Shaping a minibinder for an Archaeoglobales CASTOR ACT domain

The binder covers a patch of the target made of a short helix, the loop that follows it and a neighboring strand, where hydrophobic and charged side chains lie close together. The target is a CASTOR ACT domain-containing protein from Archaeoglobales, and the binder is a helical protein of 90 residues. Every structure and binding effect described here comes from computation, not experiment.

Target sequence: MIEFVGEEIEIHPERFAVVKLRSLPDVNYVAVVRNKYYEVVMPEKELVKLEKFVECETGYRLITLDINVPLDVVGYISKVSSALANAKVPILILSLYTDRILVKEEFLDKALSVLKELGFKVRR

Starting binder sequence: MSKLEEAKNLVLAAKNNFMRKEIDGGKENLKKALPLLEELKDTGEPKDFVKEVIKLIKKQLANADEDPEYVAAMLAGIKERFDEVIAELQ

Here is the predicted structure of the unmutated complex.
């Protein structure tokens, strides 16, 4: 099995929300996808700054995969997502230069077990 | 259990009520949290956070019938601050 031995993951202490908005608010967000709506990932503590939203899903934890690979590396994220899917762990993937995943709090321990089986070590 | 921890538990219970559209239950839990927070405000610790939460709760009680999903989000937004403040008191 291809391994991520020596690669680390960071578990962010904050809780995050995924929010659908008609306009991009002035908040400290970690990701935004722009289409007809703004789909924004923000710390839950930023929610108090919102006057309204279309949708809001709370209770996420953010995991950073501390892997320094080029954007064109084939198959790396597929191995991670497949292992988590096989373990029935739902995820949202936030991957550009930095690979991050969101998991619901209730799935965090299982997600960490899967990532450790792939060879990742937890950095805190 | 401290009054601040008890208030946190009531606010989080209200958050869950509003997420499930259990509006009366959510309002009841917020109304129970208010006297605890008002008492803490009078004793002065942690005064600024307690004032902020009281203001939030009163505003959300006014919104509860029209937009329970919004209220749930606002209450979720203060959870981490509750935990941080409680941890600082230990």
């Amino acid at each position: 099995m291809i391994e991520f031995v020596g690669e680390e993951i960071e578990i962010h202490p904050e809780r995050f929300a995924v929010v659908k908005l008609r306009s991009l608010p002035d908040v400290n967000y970690v990701a935004v996808v722009r289409n007809k709506y703004y789909e924004v990932v923000m710390p839950e503590k930023e929610l108090v700054k919102l006057e309204k939203f279309v949708e809001c899903e709370t209770g996420y934890r953010l995991i950073t995969l501390d892997i320094n690979v080029p954007l064109d590396v084939v198959g790396y994220i597929s191995k991670v997502s497949s292992a988590l899917a096989n373990a029935k762990v739902p995820i949202l993937i936030l991957s550009l230069y930095t690979d991050r995943i969101l998991v619901k709090e209730e799935f965090l321990d299982k997600a960490l077990s899967v990532l450790k089986e792939l060879g990742f070590k937890v950095r805190r | 259990m401290s009054k601040l921890e008890e208030a946190k538990n009531l606010v989080l219970a209200a958050k869950n009520n509003f997420m499930r559209k259990e509006i009366d239950g959510g309002k009841e839990n917020l109304k129970k949290a208010l006297p605890l927070l008002e008492e803490l405000k009078d004793t002065g610790e942690p005064k600024d956070f307690v004032k902020e939460v009281i203001k939030l709760i009163k505003k959300q009680l006014a919104n509860a019938d029209e937009d329970p999903e919004y209220v749930a989000a606002m209450l979720a937004g203060i959870k981490e601050r509750f935990d941080e403040v409680i941890a600082e008191l230990q």

Each variant is built on and compared with the template, meaning the best design so far. Swaps are always in the binder, which initially meets the target through its fourth helix.

After Gly77Tyr and Lys79Trp, does the binder bind more or less avidly? Result: Far less avidly, the prediction suggests. In helix 4, Gly77 grazes the target's Glu44, Lys45, Leu47 and Val48, while Lys79 lies against the like-charged target Arg15. The variant has no reliable docked structure. Any relief of charge repulsion may be outweighed by the added bulk, though the two swaps cannot be judged separately here.

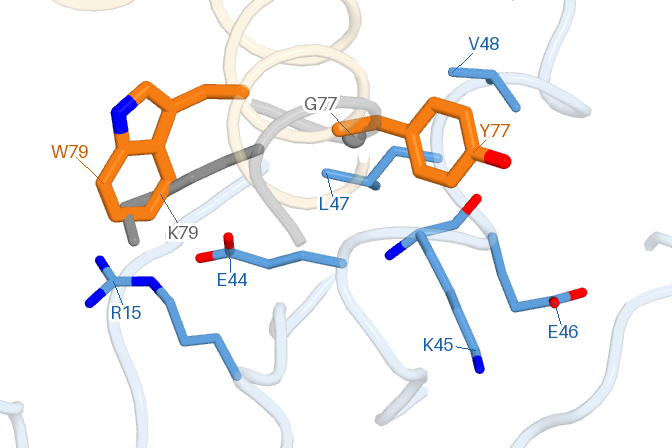
Gly77Tyr and Lys79Trp overlaid on the template's pose near target Arg15 and Glu44 to Val48, with old side chains gray, new ones orange and target residues blue. Only one of the repeated predictions is pictured each time, with dashes for its possible hydrogen bonds; a bond that most other predictions lack is treated as absent in the text.

Do Tyr70Trp and Gly77Phe damage the interface? Result: Yes, binding likely suffers badly. Tyr70, in helix 4, hydrogen-bonds to the backbone of target Leu50 and rests against Glu51 and Phe53. With larger side chains at both positions, no convincing complex emerges. Crowding at either site could be responsible.

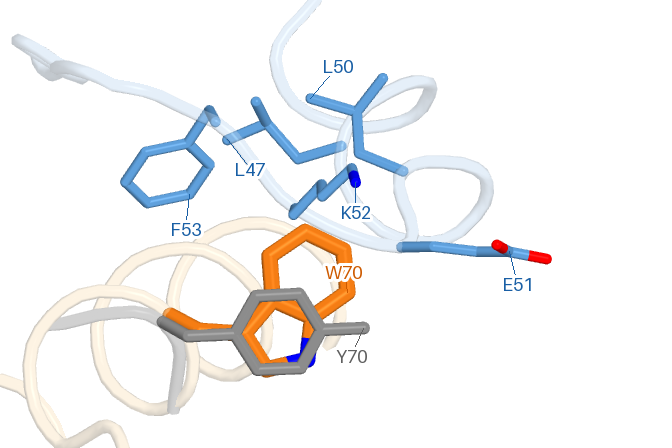
Tyr70Trp overlaid on the template's pose, beside target Leu47 and Leu50 to Phe53.

Does the binder bind better with Glu52Tyr? Result: No, it is predicted to bind much worse. Glu52 sits in helix 3 and has no lasting contact with the target, yet the tyrosine version cannot be placed with confidence. The contacts do not explain this.

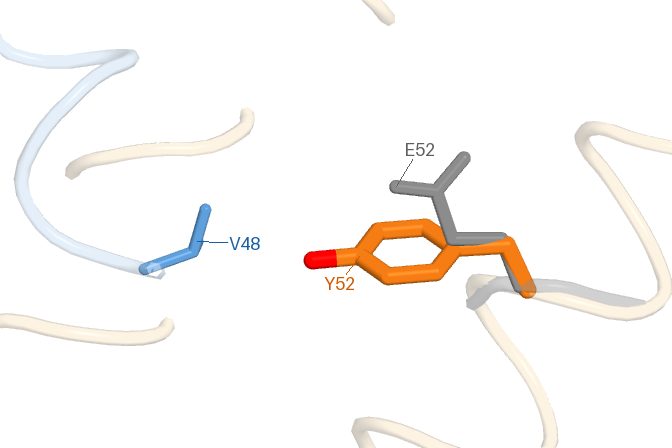
Glu52Tyr overlaid on the template's pose, near target Val48.

Does Glu69Asp weaken or strengthen binding? Result: Neither; predicted binding is about steady. Glu69, in helix 4, leans on target Phe53, whereas aspartate, with the same charge and one carbon fewer, only brushes it. That contact seems to matter little, and the swap is not kept.

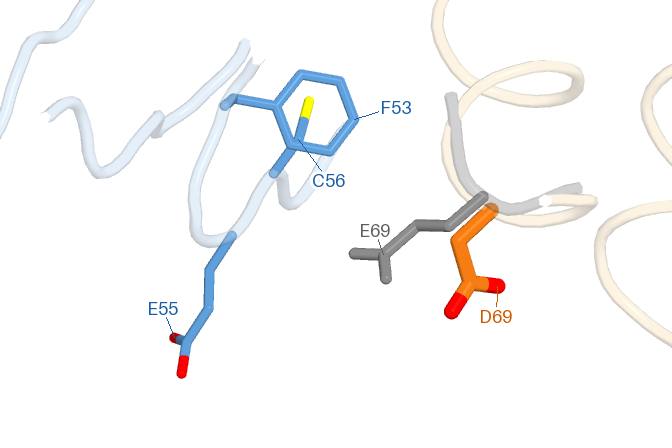
Glu69Asp near target Phe53, Glu55 and Cys56.

If the variant with Ala73Val and Gly77Ala were made, would it lose grip on the target? Result: Yes, its grip is expected to loosen sharply. Ala73 lies against target Phe53, one helical turn from Gly77. Modestly enlarging both leaves no dependable binding arrangement. This face of helix 4 may approach the target too closely for extra carbon atoms, though either swap could be at fault.

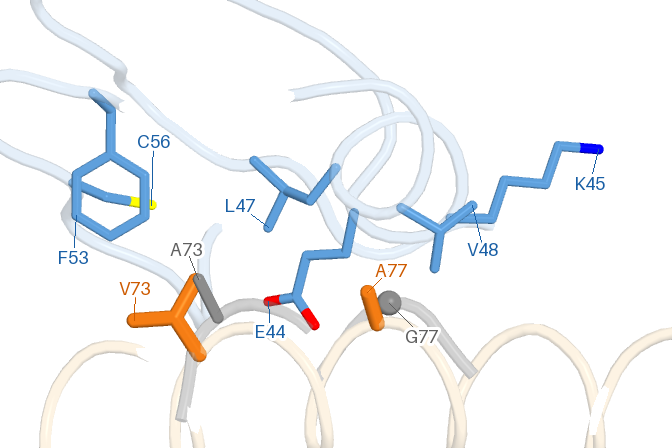
Ala73Val and Gly77Ala facing target Glu44, Lys45, Leu47, Val48, Phe53 and Cys56.

Does Glu80Pro hurt or help binding? Result: It hurts greatly, by prediction. Glu80 only skims target Glu14, Arg15 and Lys45, but with proline the binder's placement becomes uncertain. Proline cannot donate the backbone hydrogen bond that a helix needs, so distortion of helix 4 is a plausible cause.

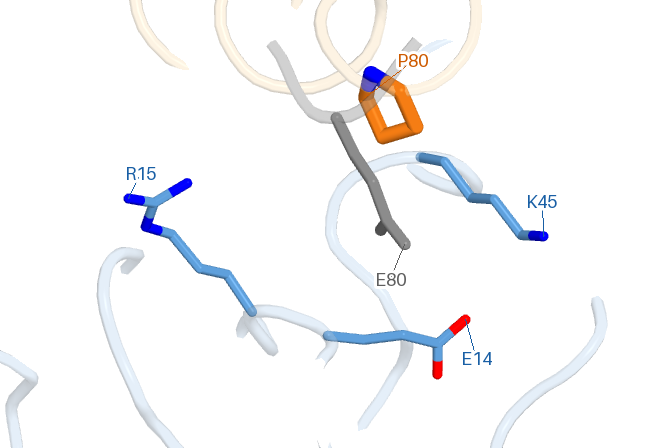
Glu80Pro near target Glu14, Arg15 and Lys45.

After Arg81Leu, does the binder bind more or less avidly? Result: Much more avidly, according to the model. Arg81, in helix 4, makes no stable target contact, while leucine nestles against target Lys45 and Val48. Binder Ala76 also gains contact with target Thr58, and binder Glu80 forms a salt bridge with target Arg15.

Leucine probably suits the nonpolar surface offered by the valine and the lysine's hydrocarbon stem, and it removes a positive charge near that lysine. This variant becomes the template.

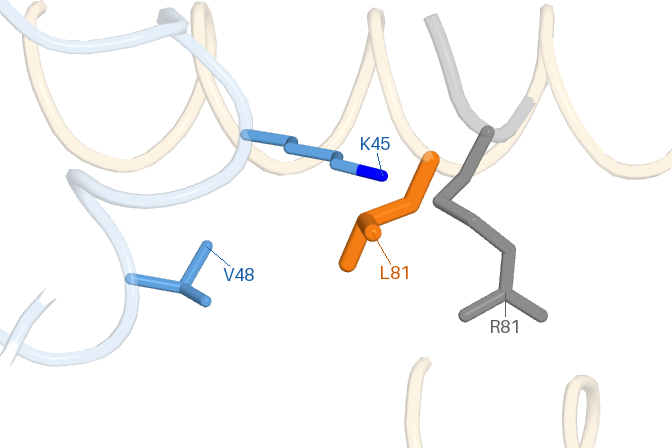
Arg81Leu beside target Lys45 and Val48.

Do Met74Lys and Leu81Val damage the interface? Result: Yes, binding likely suffers severely. Met74, in helix 4, touches target Leu47, and Leu81 covers Lys45 and Val48. The variant finds no trustworthy position on the target. Burying a charge beside a leucine could be costly, as could shortening residue 81.

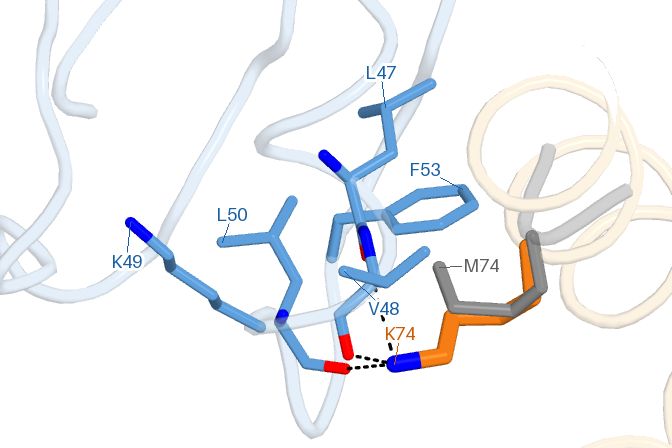
Met74Lys near target Leu47 to Leu50 and Phe53.

Does the binder bind better with Tyr70Ser and Leu81Val? Result: No, the computed binding is far worse. Serine still touches target Phe53 but loses tyrosine's contact with Glu51 and its hydrogen bond to Leu50. Valine still reaches target Lys45 and Val48. New contacts, from binder Leu56 to target Val48 and from binder Met74 to target Leu50 and Phe53, do not compensate. Both smaller side chains may simply cover less surface.

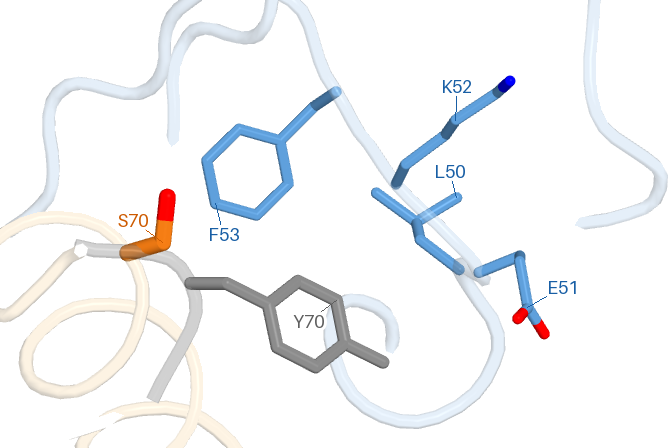
Tyr70Ser beside target Leu50, Glu51, Lys52 and Phe53.

Do Tyr70Lys and Glu84Pro weaken or strengthen binding? Result: They are predicted to weaken it drastically. The swaps remove the ring beside target Phe53 and a salt bridge between Glu84, late in helix 4, and target Lys45. No credible complex remains. Either loss might contribute, and proline may also disturb the helix.

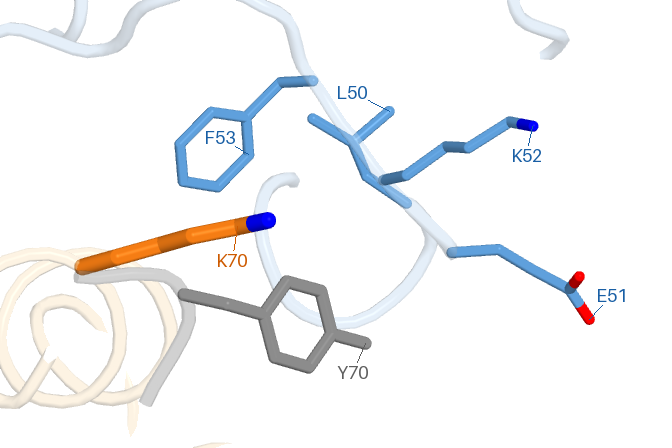
Tyr70Lys near the target loop from Leu50 to Phe53.

If the variant with Tyr70Arg and Glu80Trp were made, would it lose grip? Result: Yes, its modelled grip loosens greatly. In the template, Glu80 lies against target Arg15, Glu44 and Lys45, pairing with the arginine but sitting close to the like-charged glutamate. The variant gives no clear docking arrangement. Tryptophan may be too large here, or arginine may be a poor substitute for Tyr70's ring against the target loop.

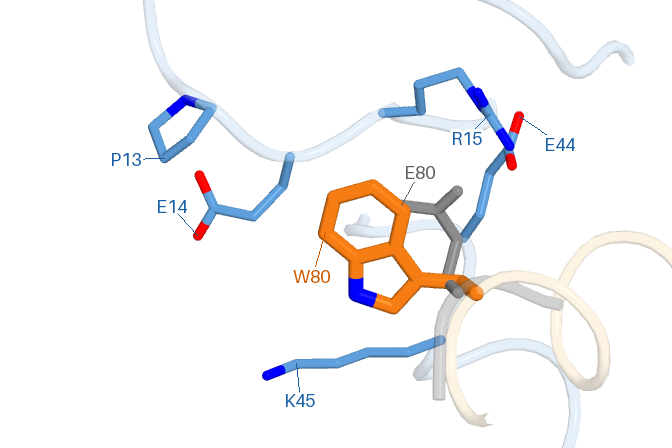
Glu80Trp among target Pro13, Glu14, Arg15, Glu44 and Lys45.

Does Met74Phe hurt or help binding? Result: It hurts, in the prediction. Methionine contacts target Leu47, whereas phenylalanine meets Val48 instead, and binder Ala76 loses touch with target Thr58. Both side chains are hydrophobic, so shape probably matters: a flexible chain may settle where a rigid ring cannot.

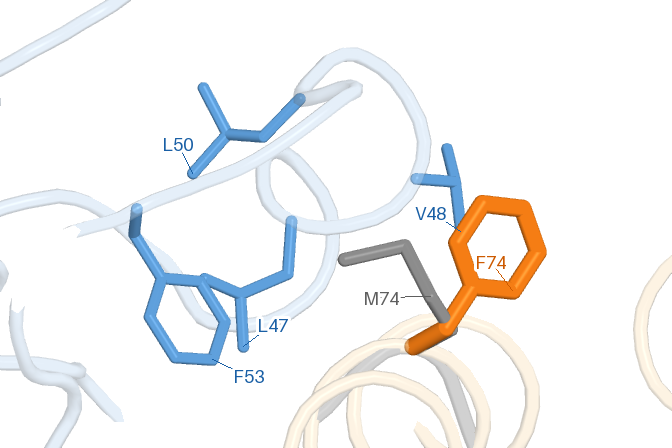
Met74Phe near target Leu47, Val48, Leu50 and Phe53.

After Asp83Glu, does the binder bind more or less avidly? Result: Apparently neither; predicted binding looks unchanged. Asp83, in helix 4, makes only glancing contact with target Arg15, and the longer glutamate finds no steady partner. The position appears peripheral, and the template keeps its aspartate.

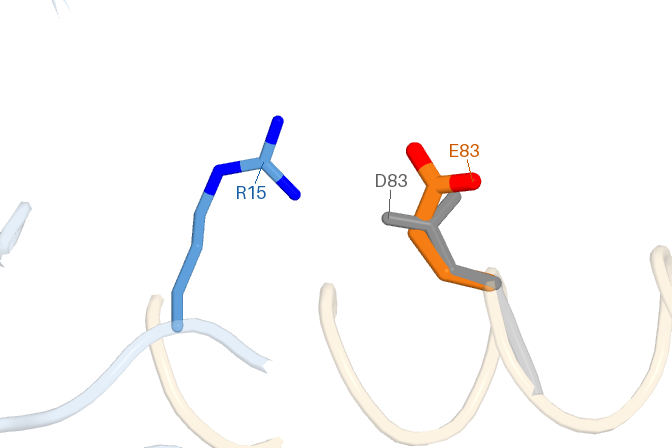
Asp83Glu near target Arg15.

Does Gly77Tyr on its own damage the interface? Result: Yes, binding likely suffers heavily. Glycine lightly meets target Glu44, Lys45, Leu47 and Val48, and with tyrosine the complex can no longer be modelled reliably. Tyrosine alone is thus enough to cause the loss. Together with the paired phenylalanine and alanine swaps, this suggests that the target helix leaves little room for a side chain here.

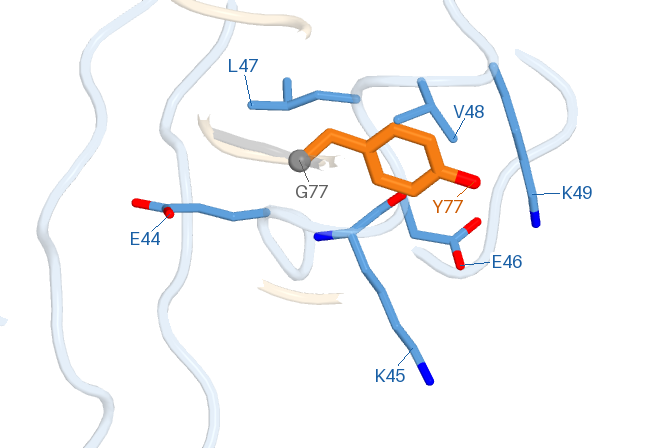
Gly77Tyr overlaid on the template's pose, facing target Glu44 to Lys49.

Does the binder bind better with Met74His and Leu81Lys? Result: No, it is expected to bind far worse. Histidine trades methionine's contact with target Leu47 for contact with Val48 and a hydrogen bond to the Leu50 backbone. Lysine keeps leucine's contact with target Val48 but not with Lys45, perhaps because like charges repel. Binder Tyr70 loses its own bond to Leu50 and its contact with Phe53, and binder Ala76 leaves target Thr58. Polar side chains seem ill suited to this hydrophobic area, though their separate effects are unknown.

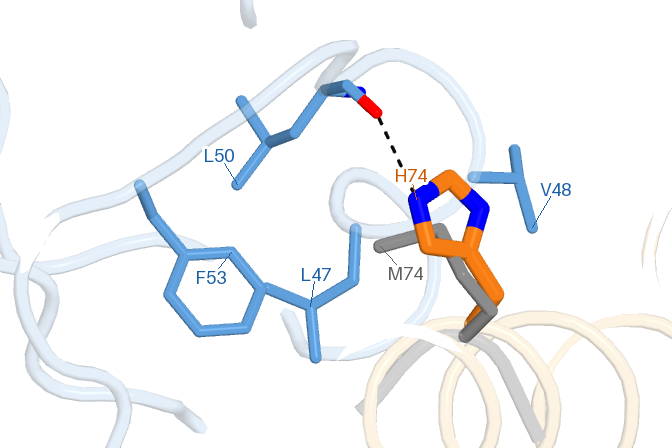
Met74His near target Leu47, Val48, Leu50 and Phe53.

Do Tyr70Phe and Glu80Ala weaken or strengthen binding? Result: They strengthen predicted binding. Phenylalanine gives up the hydrogen bond to target Leu50 but lies along Glu51, Lys52 and Phe53. Alanine stays against target Glu44 and Lys45, shedding both the salt bridge with Arg15 and the charge conflict with Glu44. Binder Leu56, in helix 3, also meets target Val48.

Closer ring packing, reduced repulsion or both could explain the gain, and neither lost polar bond seems essential. This variant becomes the template.

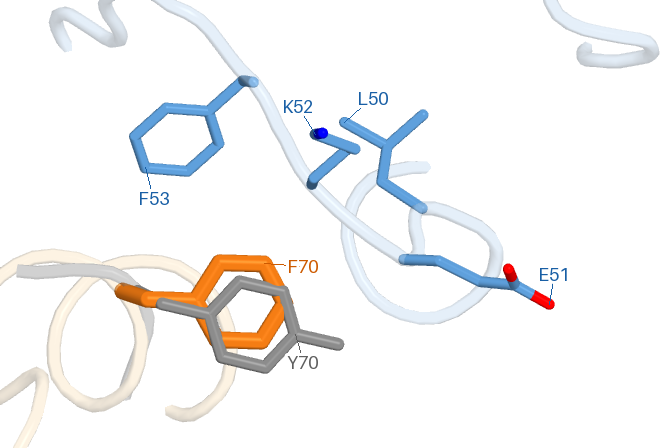
Tyr70Phe beside target Leu50, Glu51, Lys52 and Phe53.

If the variant with Leu75Ala and Asp83Glu were made, would it lose grip? Result: Yes, its grip is predicted to loosen. Neither leucine nor alanine at position 75, in helix 4, holds a target contact. Glu83 forms a salt bridge with target Arg15 that aspartate lacks, but binder Met74 loses contact with target Leu47. Since Asp83Glu alone is neutral on the previous template, suspicion falls on Leu75Ala, which may remove support for the helix within the binder.

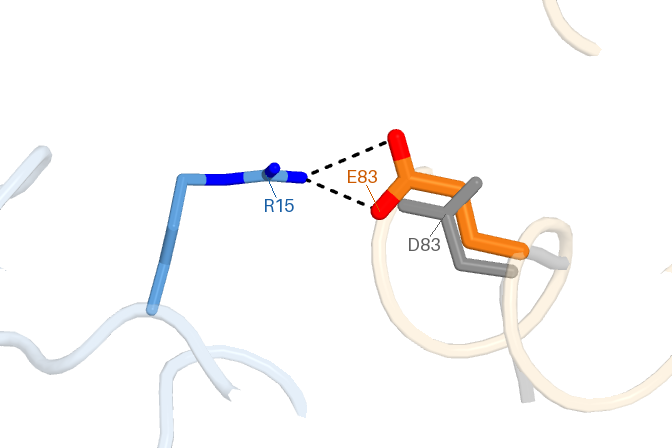
Asp83Glu beside target Arg15.

Do Ile23Val and Glu52Tyr hurt or help binding? Result: Neither; computed binding stays about the same, and the swaps are not kept. Position 23, in helix 2, has no regular target contact with either residue. Tyr52 just reaches target Val48, where glutamate has no stable contact. The large penalty for Glu52Tyr in the starting design therefore seems to depend on the surrounding sequence, for reasons the contacts do not reveal.

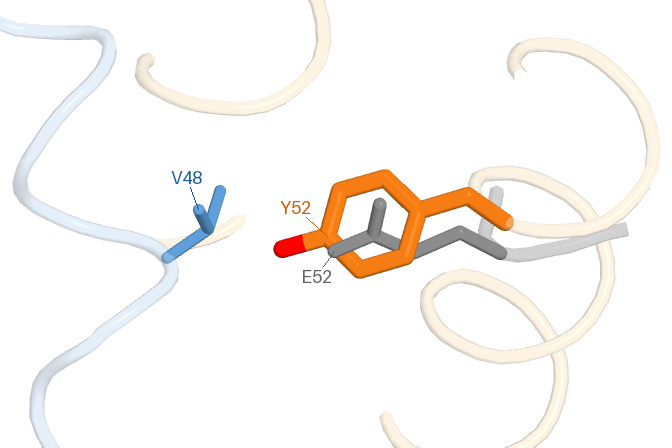
Glu52Tyr near target Val48.

The best design overall carries Arg81Leu, Tyr70Phe and Glu80Ala. It is predicted to bind far better than the starting design, with a confidently modelled interface.

Final binder sequence: MSKLEEAKNLVLAAKNNFMRKEIDGGKENLKKALPLLEELKDTGEPKDFVKEVIKLIKKQLANADEDPEFVAAMLAGIKALFDEVIAELQ

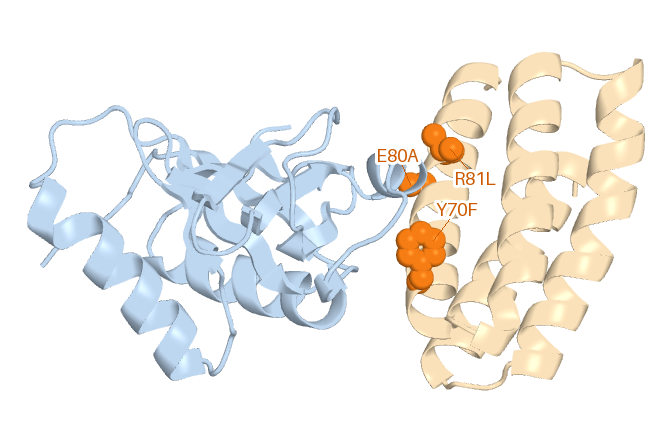
The final complex, with the target pale blue, the binder pale orange and the side chains that differ from the start shown as orange spheres.

For this target, the predictions favor a closely fitting, largely nonpolar face on binder helix 4. The clearest preference is for leucine at 81, against target Lys45 and Val48, with binder Leu56 also reaching that valine. They favor flexible methionine at 74 against target Leu47, and phenylalanine at 70 along target Glu51 to Phe53 together with alanine at 80 beside target Glu44 and Lys45. The best design also keeps small residues where the partners come close, Ala73 against target Phe53 and Gly77 against the target helix, and retains Glu84 as a salt-bridge partner for target Lys45.

The predictions argue against bulk at 77, proline within helix 4 and a ring at 74. On the less direct evidence of paired swaps, they also discourage charged or small side chains at 70 and 81, polar ones at 74, and trimming Leu75. Salt bridges to target Arg15 appear dispensable compared with a good fit over Leu47, Val48 and Phe53.